# Recognition of an anti-anti-sigma factor by a minibinder

An exposed isoleucine projects from a helix of the *Saccharopolyspora* anti-anti-sigma factor, one turn from an arginine, placing a hydrophobic knob beside a positive charge. A 64-residue minibinder is modelled against this surface. All structures and outcomes here are computed predictions, untested by experiment.

Target sequence: MPFAEFGRTEVPAPRTERSAEDLAPKAEKLSLRTTRPAPGVIVIEAAGILDMNSATQFAEAVRAHLTAATRTAVLDLSGLSFLSTDGVVVLMEAGHRALMRQANLVLVSQNRIVDRLLGILDITDRFTYASTADAAISAADATPALGEPVSRL

Starting binder: SRKEEIERKRQQVLDEIEEVKERISGGSPEADRLYNRVKSLPDDDFLYLLNNRRIPALLALFIA

The two are predicted to dock like this:
């Protein structure tokens, strides 16, 4: 009679009730791709989520690729779906690192999420912008490394 | 009300900024600037910031 202990064996949830993992938050957290389209030019493309959990991954990519040979580093943020204040900190640190190496740092945002947060924080003018990665690359091919990065504000 | 809830959250953020500032010997013009910015933000922008902020990270922006 006491079958209460044999309670319900839950059938695994159907695919539609799968956890947030099926939405691939981890696969979309932060994706980085680095290319070197011209001598002294690097492009780091960031897609997904740049926050406290991914900030170190981003910062390490900048440190690895912004070397003594770098004249221009392009950070393409167009693919970000989320940016936290921790993410902004590592963007500011990237700017400082470029300053120390007398390299240009150029943001390609084309992204309302990025632009709005920088504006709210009143730091839009701390960065140099290009409309596209191609525009940043073309400008870099015409210009040697600069000695006065914008990030000194 | 919703307006009262937003202002309560705004005051919480302002208080957090002051707490961090008090740990900085000699004051912090950067913390003062952030305080005034948060205080004056329109509600829409403040709510946007609230979803994207940590106070220590915000203040780190002024040290870099």
């Amino acid at each position: 009679m006491p079958f209460a202990e044999f309670g319900r064996t839950e059938v695994p949830a159907p695919r539609t009730e799968r956890s947030a993992e099926d939405l691939a938050p981890k696969a979309e957290k932060l994706s980085l791709r680095t290319t070197r389209p011209a001598p002294g030019v690097i492009v780091i493309e960031a897609a997904g989520i740049l926050d406290m959990n991914s900030a170190t991954q981003f910062a390490e990519a900048v440190r690895a690729h912004l070397t003594a040979a770098t004249r221009t580093a392009v950070l393409d943020l167009s693919g970000l779906s989320f940016l936290s204040t921790d993410g902004v900190v590592v963007l500011m640190e990237a700017g400082h690192r470029a300053l120390m190496r007398q390299a240009n740092l150029v943001l390609v945002s084309q992204n309302r999420i990025v632009d709005r947060l920088l504006g709210i924080l009143d730091i839009t003018d701390r960065f140099t912008y290009a409309s596209t990665a191609d525009a940043a690359i073309s400008a870099a091919d015409a210009t040697p490394a600069l000695g006065e990065p914008v990030s000194r504000l | 009300s919703r307006k009262e809830e937003i202002e309560r959250k705004r005051q919480q953020v302002l208080d957090e900024i002051e707490e961090v500032k008090e740990r900085i010997s000699g004051g912090s013009p950067e913390a003062d600037r952030l305080y005034n910015r948060v205080k004056s933000l329109p509600d829409d922008d403040f709510l946007y910031l609230l979803n994207n902020r940590r106070i220590p990270a915000l203040l780190a922006l002024f040290i870099a």

The knob, target I120, is surrounded by binder L41, D45, Y48 and L49, with D45 also pairing with target R116. The binder's fourth helix lies across target T85, D86, V88 and V89. Substitutions always refer to the binder, and each variant is compared with its parent, the best design so far.

## Helices 3 and 4 and their salt bridges

P56S/A64Q changes two residues without steady target contacts. The predicted interface is about as good as the parent's, and the parent stays. Neither new residue engages the target, which probably explains the tolerance, although binder L61 loses touch with target L121.

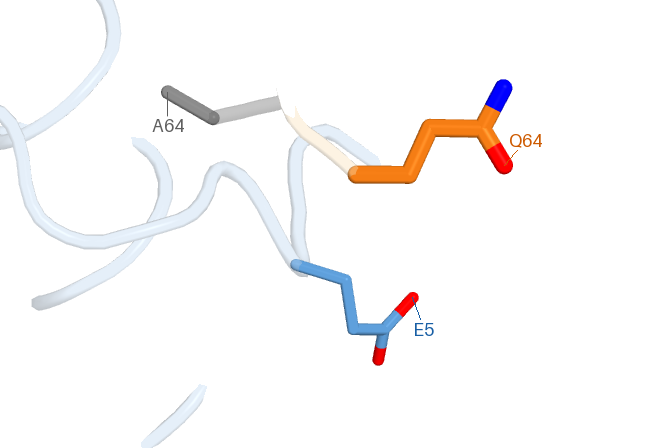
A64Q near target E5, with the old binder laid onto the new pose; the old side chain is gray, the new one orange and target residues blue. Throughout, dashed lines are the polar contacts of just the one model drawn; only those that persist from model to model count as bonds in the text.

D45I/A60K replaces the aspartate paired with target R116 and an alanine resting on target V89. Against the parent, predicted binding is far weaker. No reliable pose emerges; losing the salt bridge or crowding the valine with lysine could each be responsible.

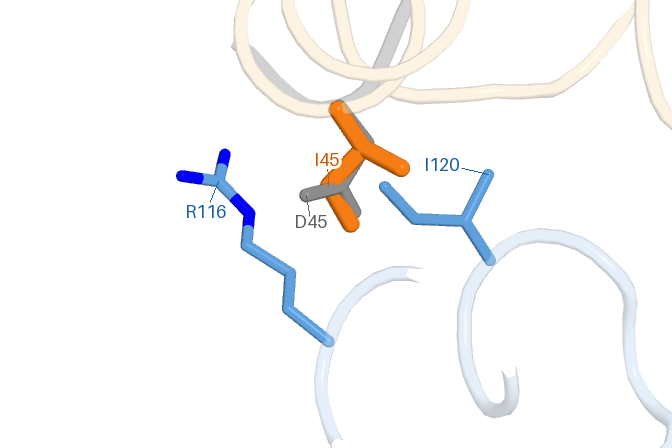
D45I laid onto the parent's pose, beside target R116 and I120.

N51S/R54I alters an asparagine that grazes target F82 and an arginine that lies on target M52 and pairs with target D86. Predicted binding drops sharply. The binder's placement becomes uncertain, perhaps because isoleucine suits this partly polar spot poorly.

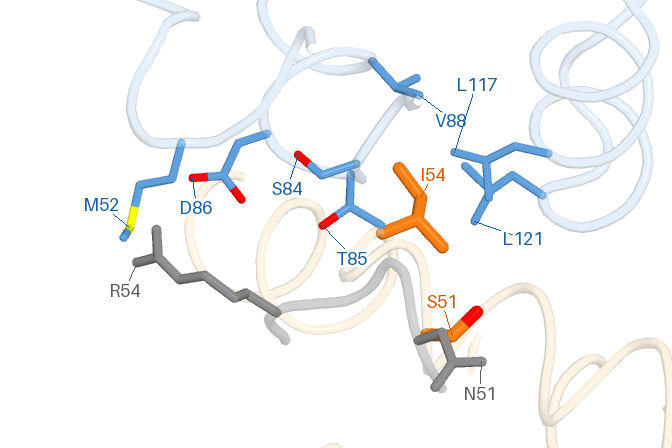
N51S/R54I on the parent's pose, near target M52, S84, T85 and D86.

In D44G/L61F/F62A, the original aspartate bonds through its backbone to target R116, the leucine touches target V88, V89 and L121, and the phenylalanine has no steady partner. The result is a weaker predicted binder, with no dependable pose. Glycine may loosen helix 3, though any of the three could contribute.

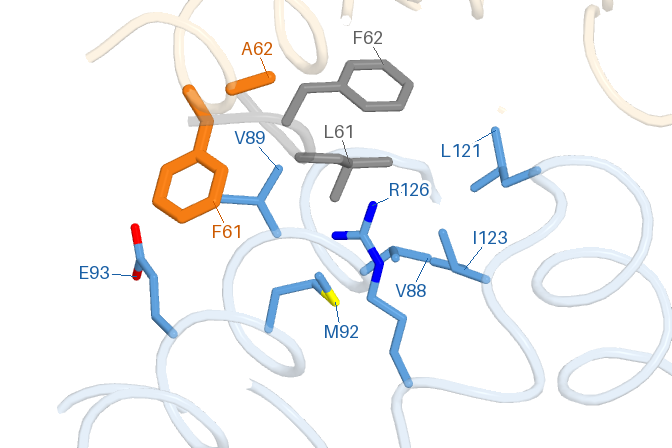
L61F/F62A on the parent's pose, facing target V88, V89, M92 and L121.

N52Y/A57V enlarges an asparagine touching target F82, S84 and T85 and an alanine against target T85 and D86. The predicted interface is worse than the parent's. Crowding is plausible, but there is no trustworthy pose to show it.

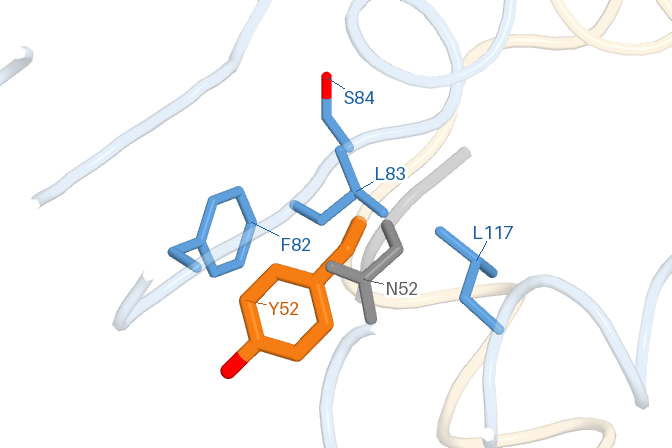
N52Y on the parent's pose, beside target F82, L83, S84 and L117.

D44Q/D45E lengthens both aspartates that contact target R116. Modelled binding is far weaker than the parent's, and the docking is uncertain. Glutamate keeps the charge at 45, so side-chain reach there, or the charge at 44, may matter.

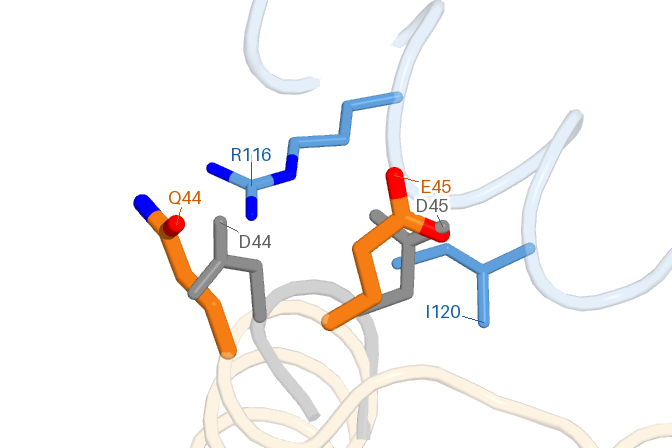
D44Q/D45E beside target R116 and I120.

R37M/A57M replaces the arginine that hydrogen-bonds to the backbone of target G119 and I120, along with the alanine against target T85 and D86. Expected binding falls steeply, leaving no settled pose. Methionine cannot donate those hydrogen bonds and may be too large at 57.

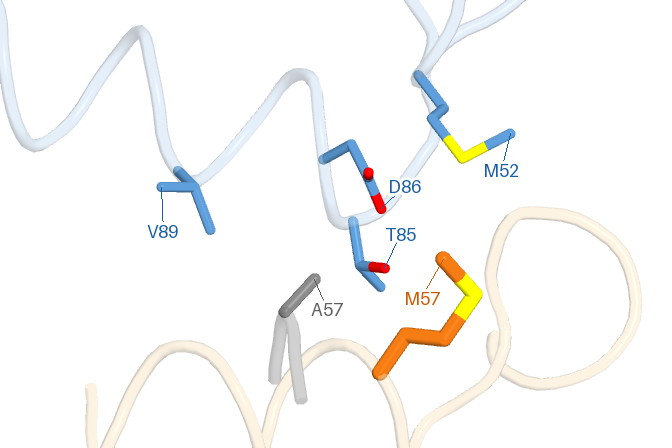
A57M on the parent's pose, near target M52, T85, D86 and V89.

## Around target T85 and D86, and the rim

N52R/R54E/L61Y changes the asparagine beside target F82, the arginine paired with target D86 and the leucine on target V88, V89 and L121. The binder is predicted to become far tighter, and this variant is the new parent.

The pose shifts. Binder R52 lies against target F82 and bonds to the target L83 backbone. Binder E54 touches target S84 and hydrogen-bonds to target T85, including its backbone, while binder Y61 covers target V89 and bonds to target D86. This polar network seems to outweigh the lost salt bridge and binder Y48's lost contacts with target I113 and L117, but no single substitution can take the credit.

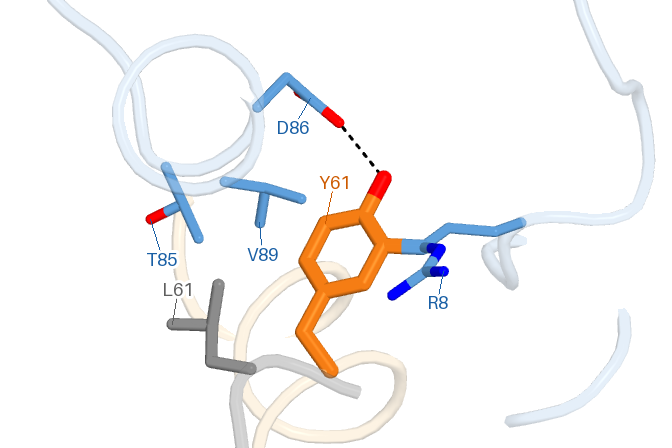
L61Y near target R8, T85, D86 and V89, with the old binder laid onto the new pose.

L41Y/A57Q exchanges a leucine on target I120 and the alanine on target T85. The computed interface is far worse than the parent's. No pose is convincing, possibly because larger side chains do not fit these close contacts.

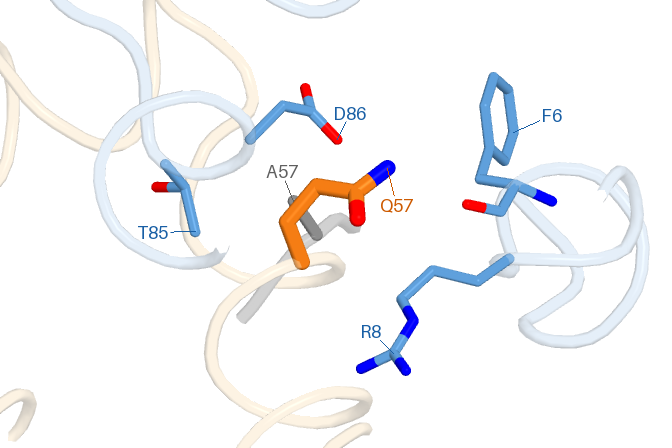
A57Q on the parent's pose, near target F6, R8, T85 and D86.

V20T/E30D/P56T involves three residues with no lasting target contact. Predicted binding is far weaker, with no reliable placement. The contacts do not explain this; threonine and aspartate, both modest helix formers, might disturb the binder's fold.

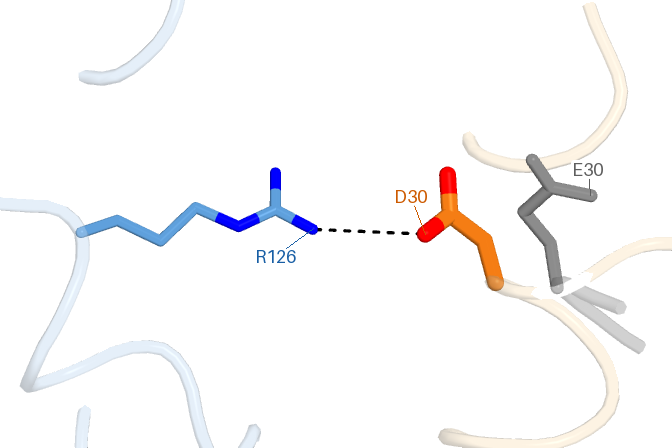
E30D near target R126.

R53G/A57S changes a loop arginine without a steady partner and the alanine on target T85. Predicted binding rises, and both substitutions are carried forward. Binder S57 keeps that contact and adds a hydrogen bond to target D86. Binder F62 now reaches target M92 and L121, while binder D44 loses its bond to target R116. A small hydroxyl-bearing residue and a more flexible loop may both help.

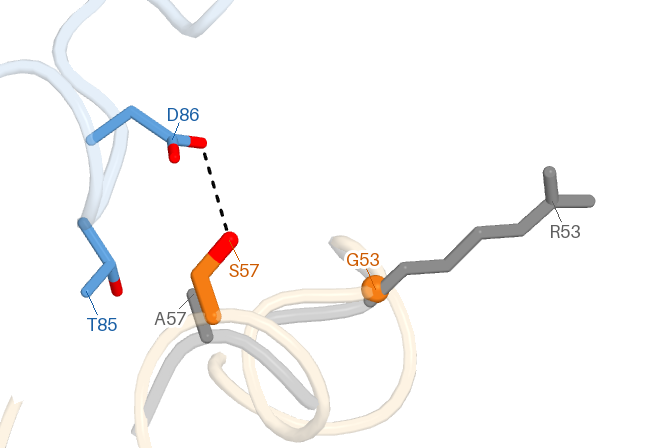
R53G/A57S beside target T85 and D86.

## The hydrophobic face and the residues behind it

Q12E/L34F alters two positions that lack steady target contacts. The modelled binder becomes far weaker. Neither new residue engages the target, yet binder S57 lets go of target T85 and D86, and binder F62 of target L121, despite gains elsewhere. The effect is probably indirect.

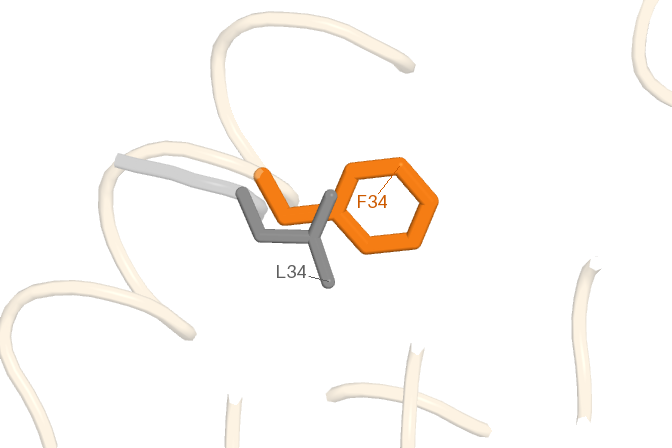
L34F, with no target residue close enough to draw.

Q12E/L50I pairs the same glutamate with a change at another leucine lacking a steady target partner. The predicted interface roughly equals the parent's, so the parent stays. Contacts are unchanged. Since Q12E is tolerated here, L34F is the likelier cause of the preceding loss, perhaps through altered internal packing.

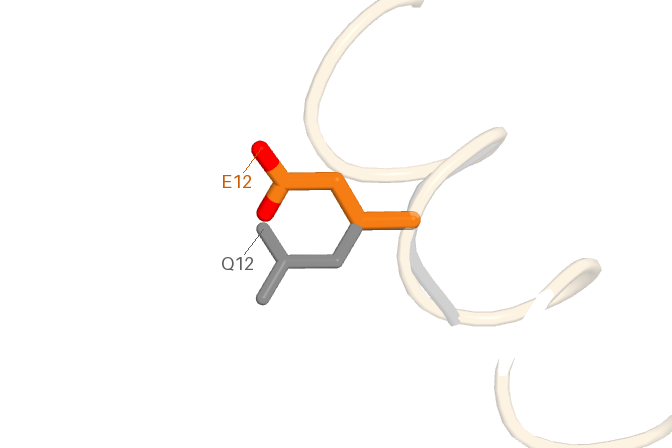
Q12E, with no target residue within drawing range.

L49I/L58I reshapes one leucine on target I120 and another on target T85 and L121. Computed binding is weaker than the parent's. In a shifted pose, binder I49 also reaches target L117 and binder I58 target V88, but binder R52 and E54 lose hydrogen bonds to the backbone of target L83 and T85. Branching close to the backbone may seat these helices less well, even with added contacts.

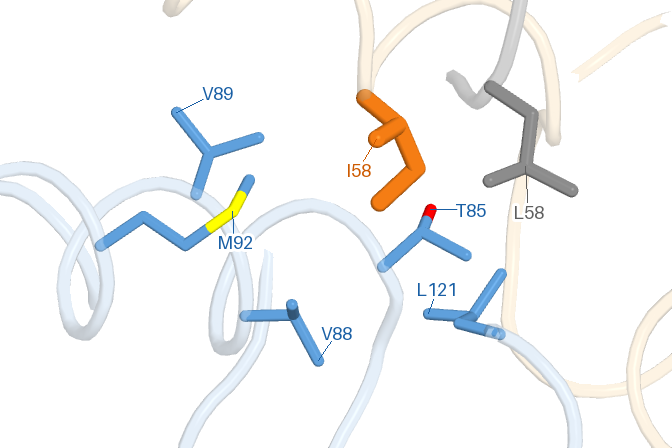
L58I among target T85, V88, V89, M92 and L121.

L50I/P56S combines two previously seen substitutions at positions without steady target contacts. Expected binding goes up, making this the parent. Neither new residue holds the target, but binder R33 bonds to the target L121 backbone and binder Y48 regains target I113 and L117, while binder R52 and E54 give up some contacts. Each substitution appeared earlier in a neutral variant, so the gain may reflect a context-dependent adjustment of the fold.

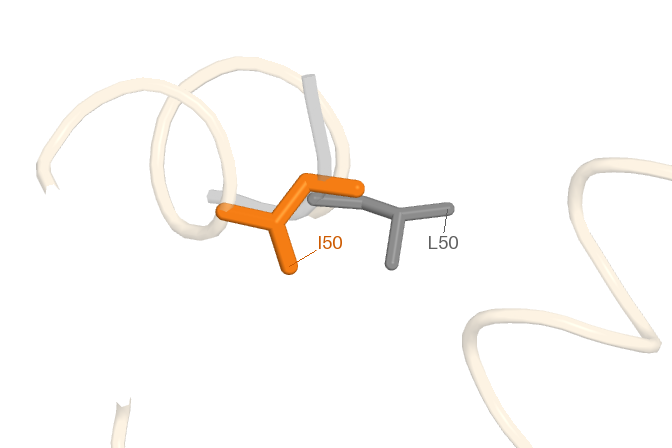
L50I, with no target residue near enough to show.

## From target R116 to the F82 loop

D45Q/G53L/Y61Q replaces the aspartate paired with target R116, a glycine brushing target T85 and the tyrosine now lying on target V89, M92 and E93. The binder is predicted to become much weaker, with no credible pose. Lost charge, a crowded loop and lost aromatic packing are all candidate causes.

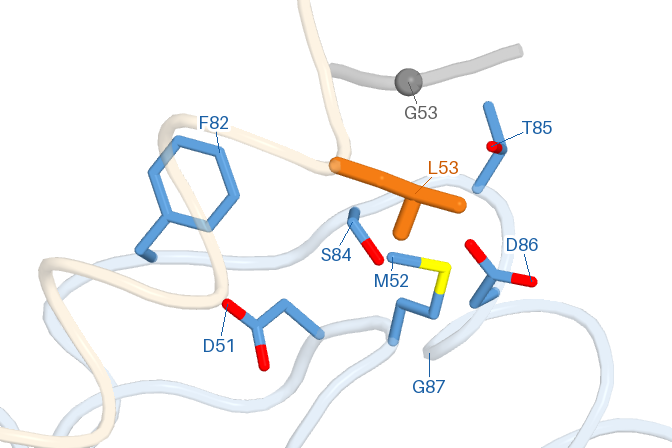
G53L on the parent's pose, near target F82, S84, T85 and D86.

R52Y/F62E changes the arginine that touches target F82 and L117 and shares a backbone hydrogen bond with target T85, plus the phenylalanine on target M92. The modelled interface is far worse than the parent's. Binder Y52 retains only target F82, binder E62 pairs with target R126, and binder L58 leaves target T85. The new salt bridge apparently cannot repay these losses.

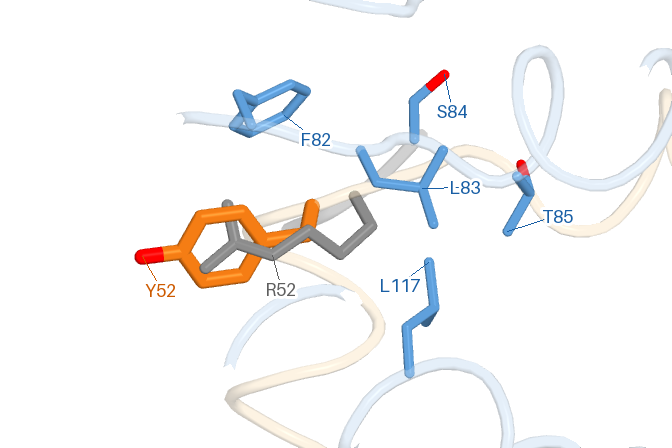
R52Y beside target F82, L83, S84, T85 and L117.

D45W/R52L/G53Q replaces the partner of target R116, the arginine on target F82 and L117, and the glycine near target T85. Predicted binding is far weaker, and the pose is unresolved. Removing two charged contact residues while stiffening the loop may be too disruptive.

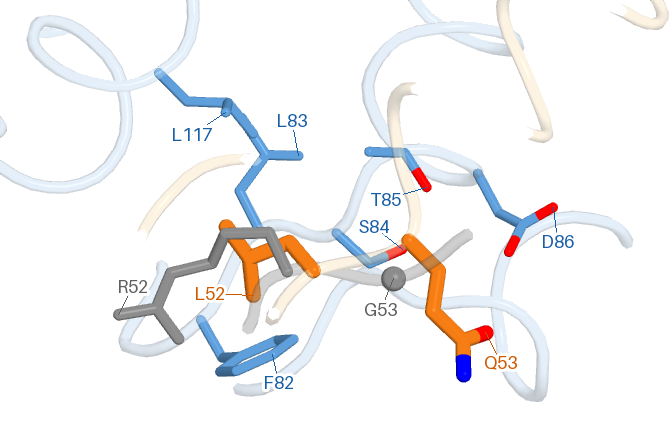
R52L/G53Q on the parent's pose, near target F82, T85, D86 and L117.

## The whole interface

The best design is the L50I/P56S variant, which carries L50I/N52R/R53G/R54E/P56S/A57S/L61Y relative to the start. Its predicted interface is far better than the starting one and is modelled with confidence.

Final binder: SRKEEIERKRQQVLDEIEEVKERISGGSPEADRLYNRVKSLPDDDFLYLINRGEISSLLAYFIA

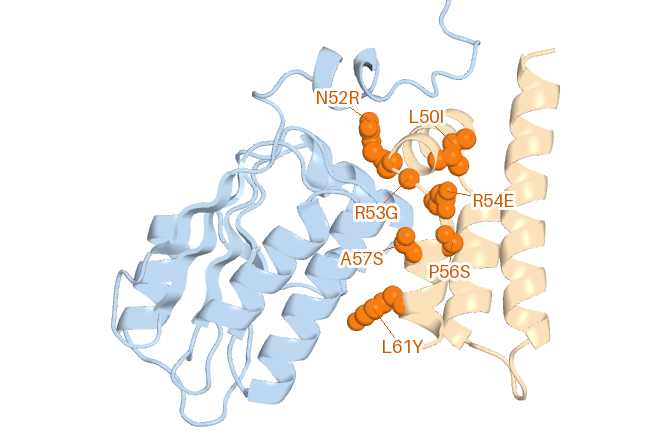
The final complex, with the target pale blue, the binder pale orange and side chains that differ from the start as orange spheres.

The predictions favor a hydrophobic collar of binder L41, Y48 and L49 around target I120, flanked by aspartate at 45 for target R116 and arginine at 37 for the target backbone. Near target F82, T85 and D86, they favor binder R52, G53 and E54, with a small residue such as serine at 57. Binder L58 and the aromatic Y61 and F62 complete the interface over target V88, V89 and M92.

They argue against replacing binder D45, placing anything larger than serine at 57, adding bulk at 34, or putting tyrosine or leucine at 52. These substitutions all came with others, so each warning is an inference. Positions off the interface also deserve care, since changing them can move predicted binding in either direction.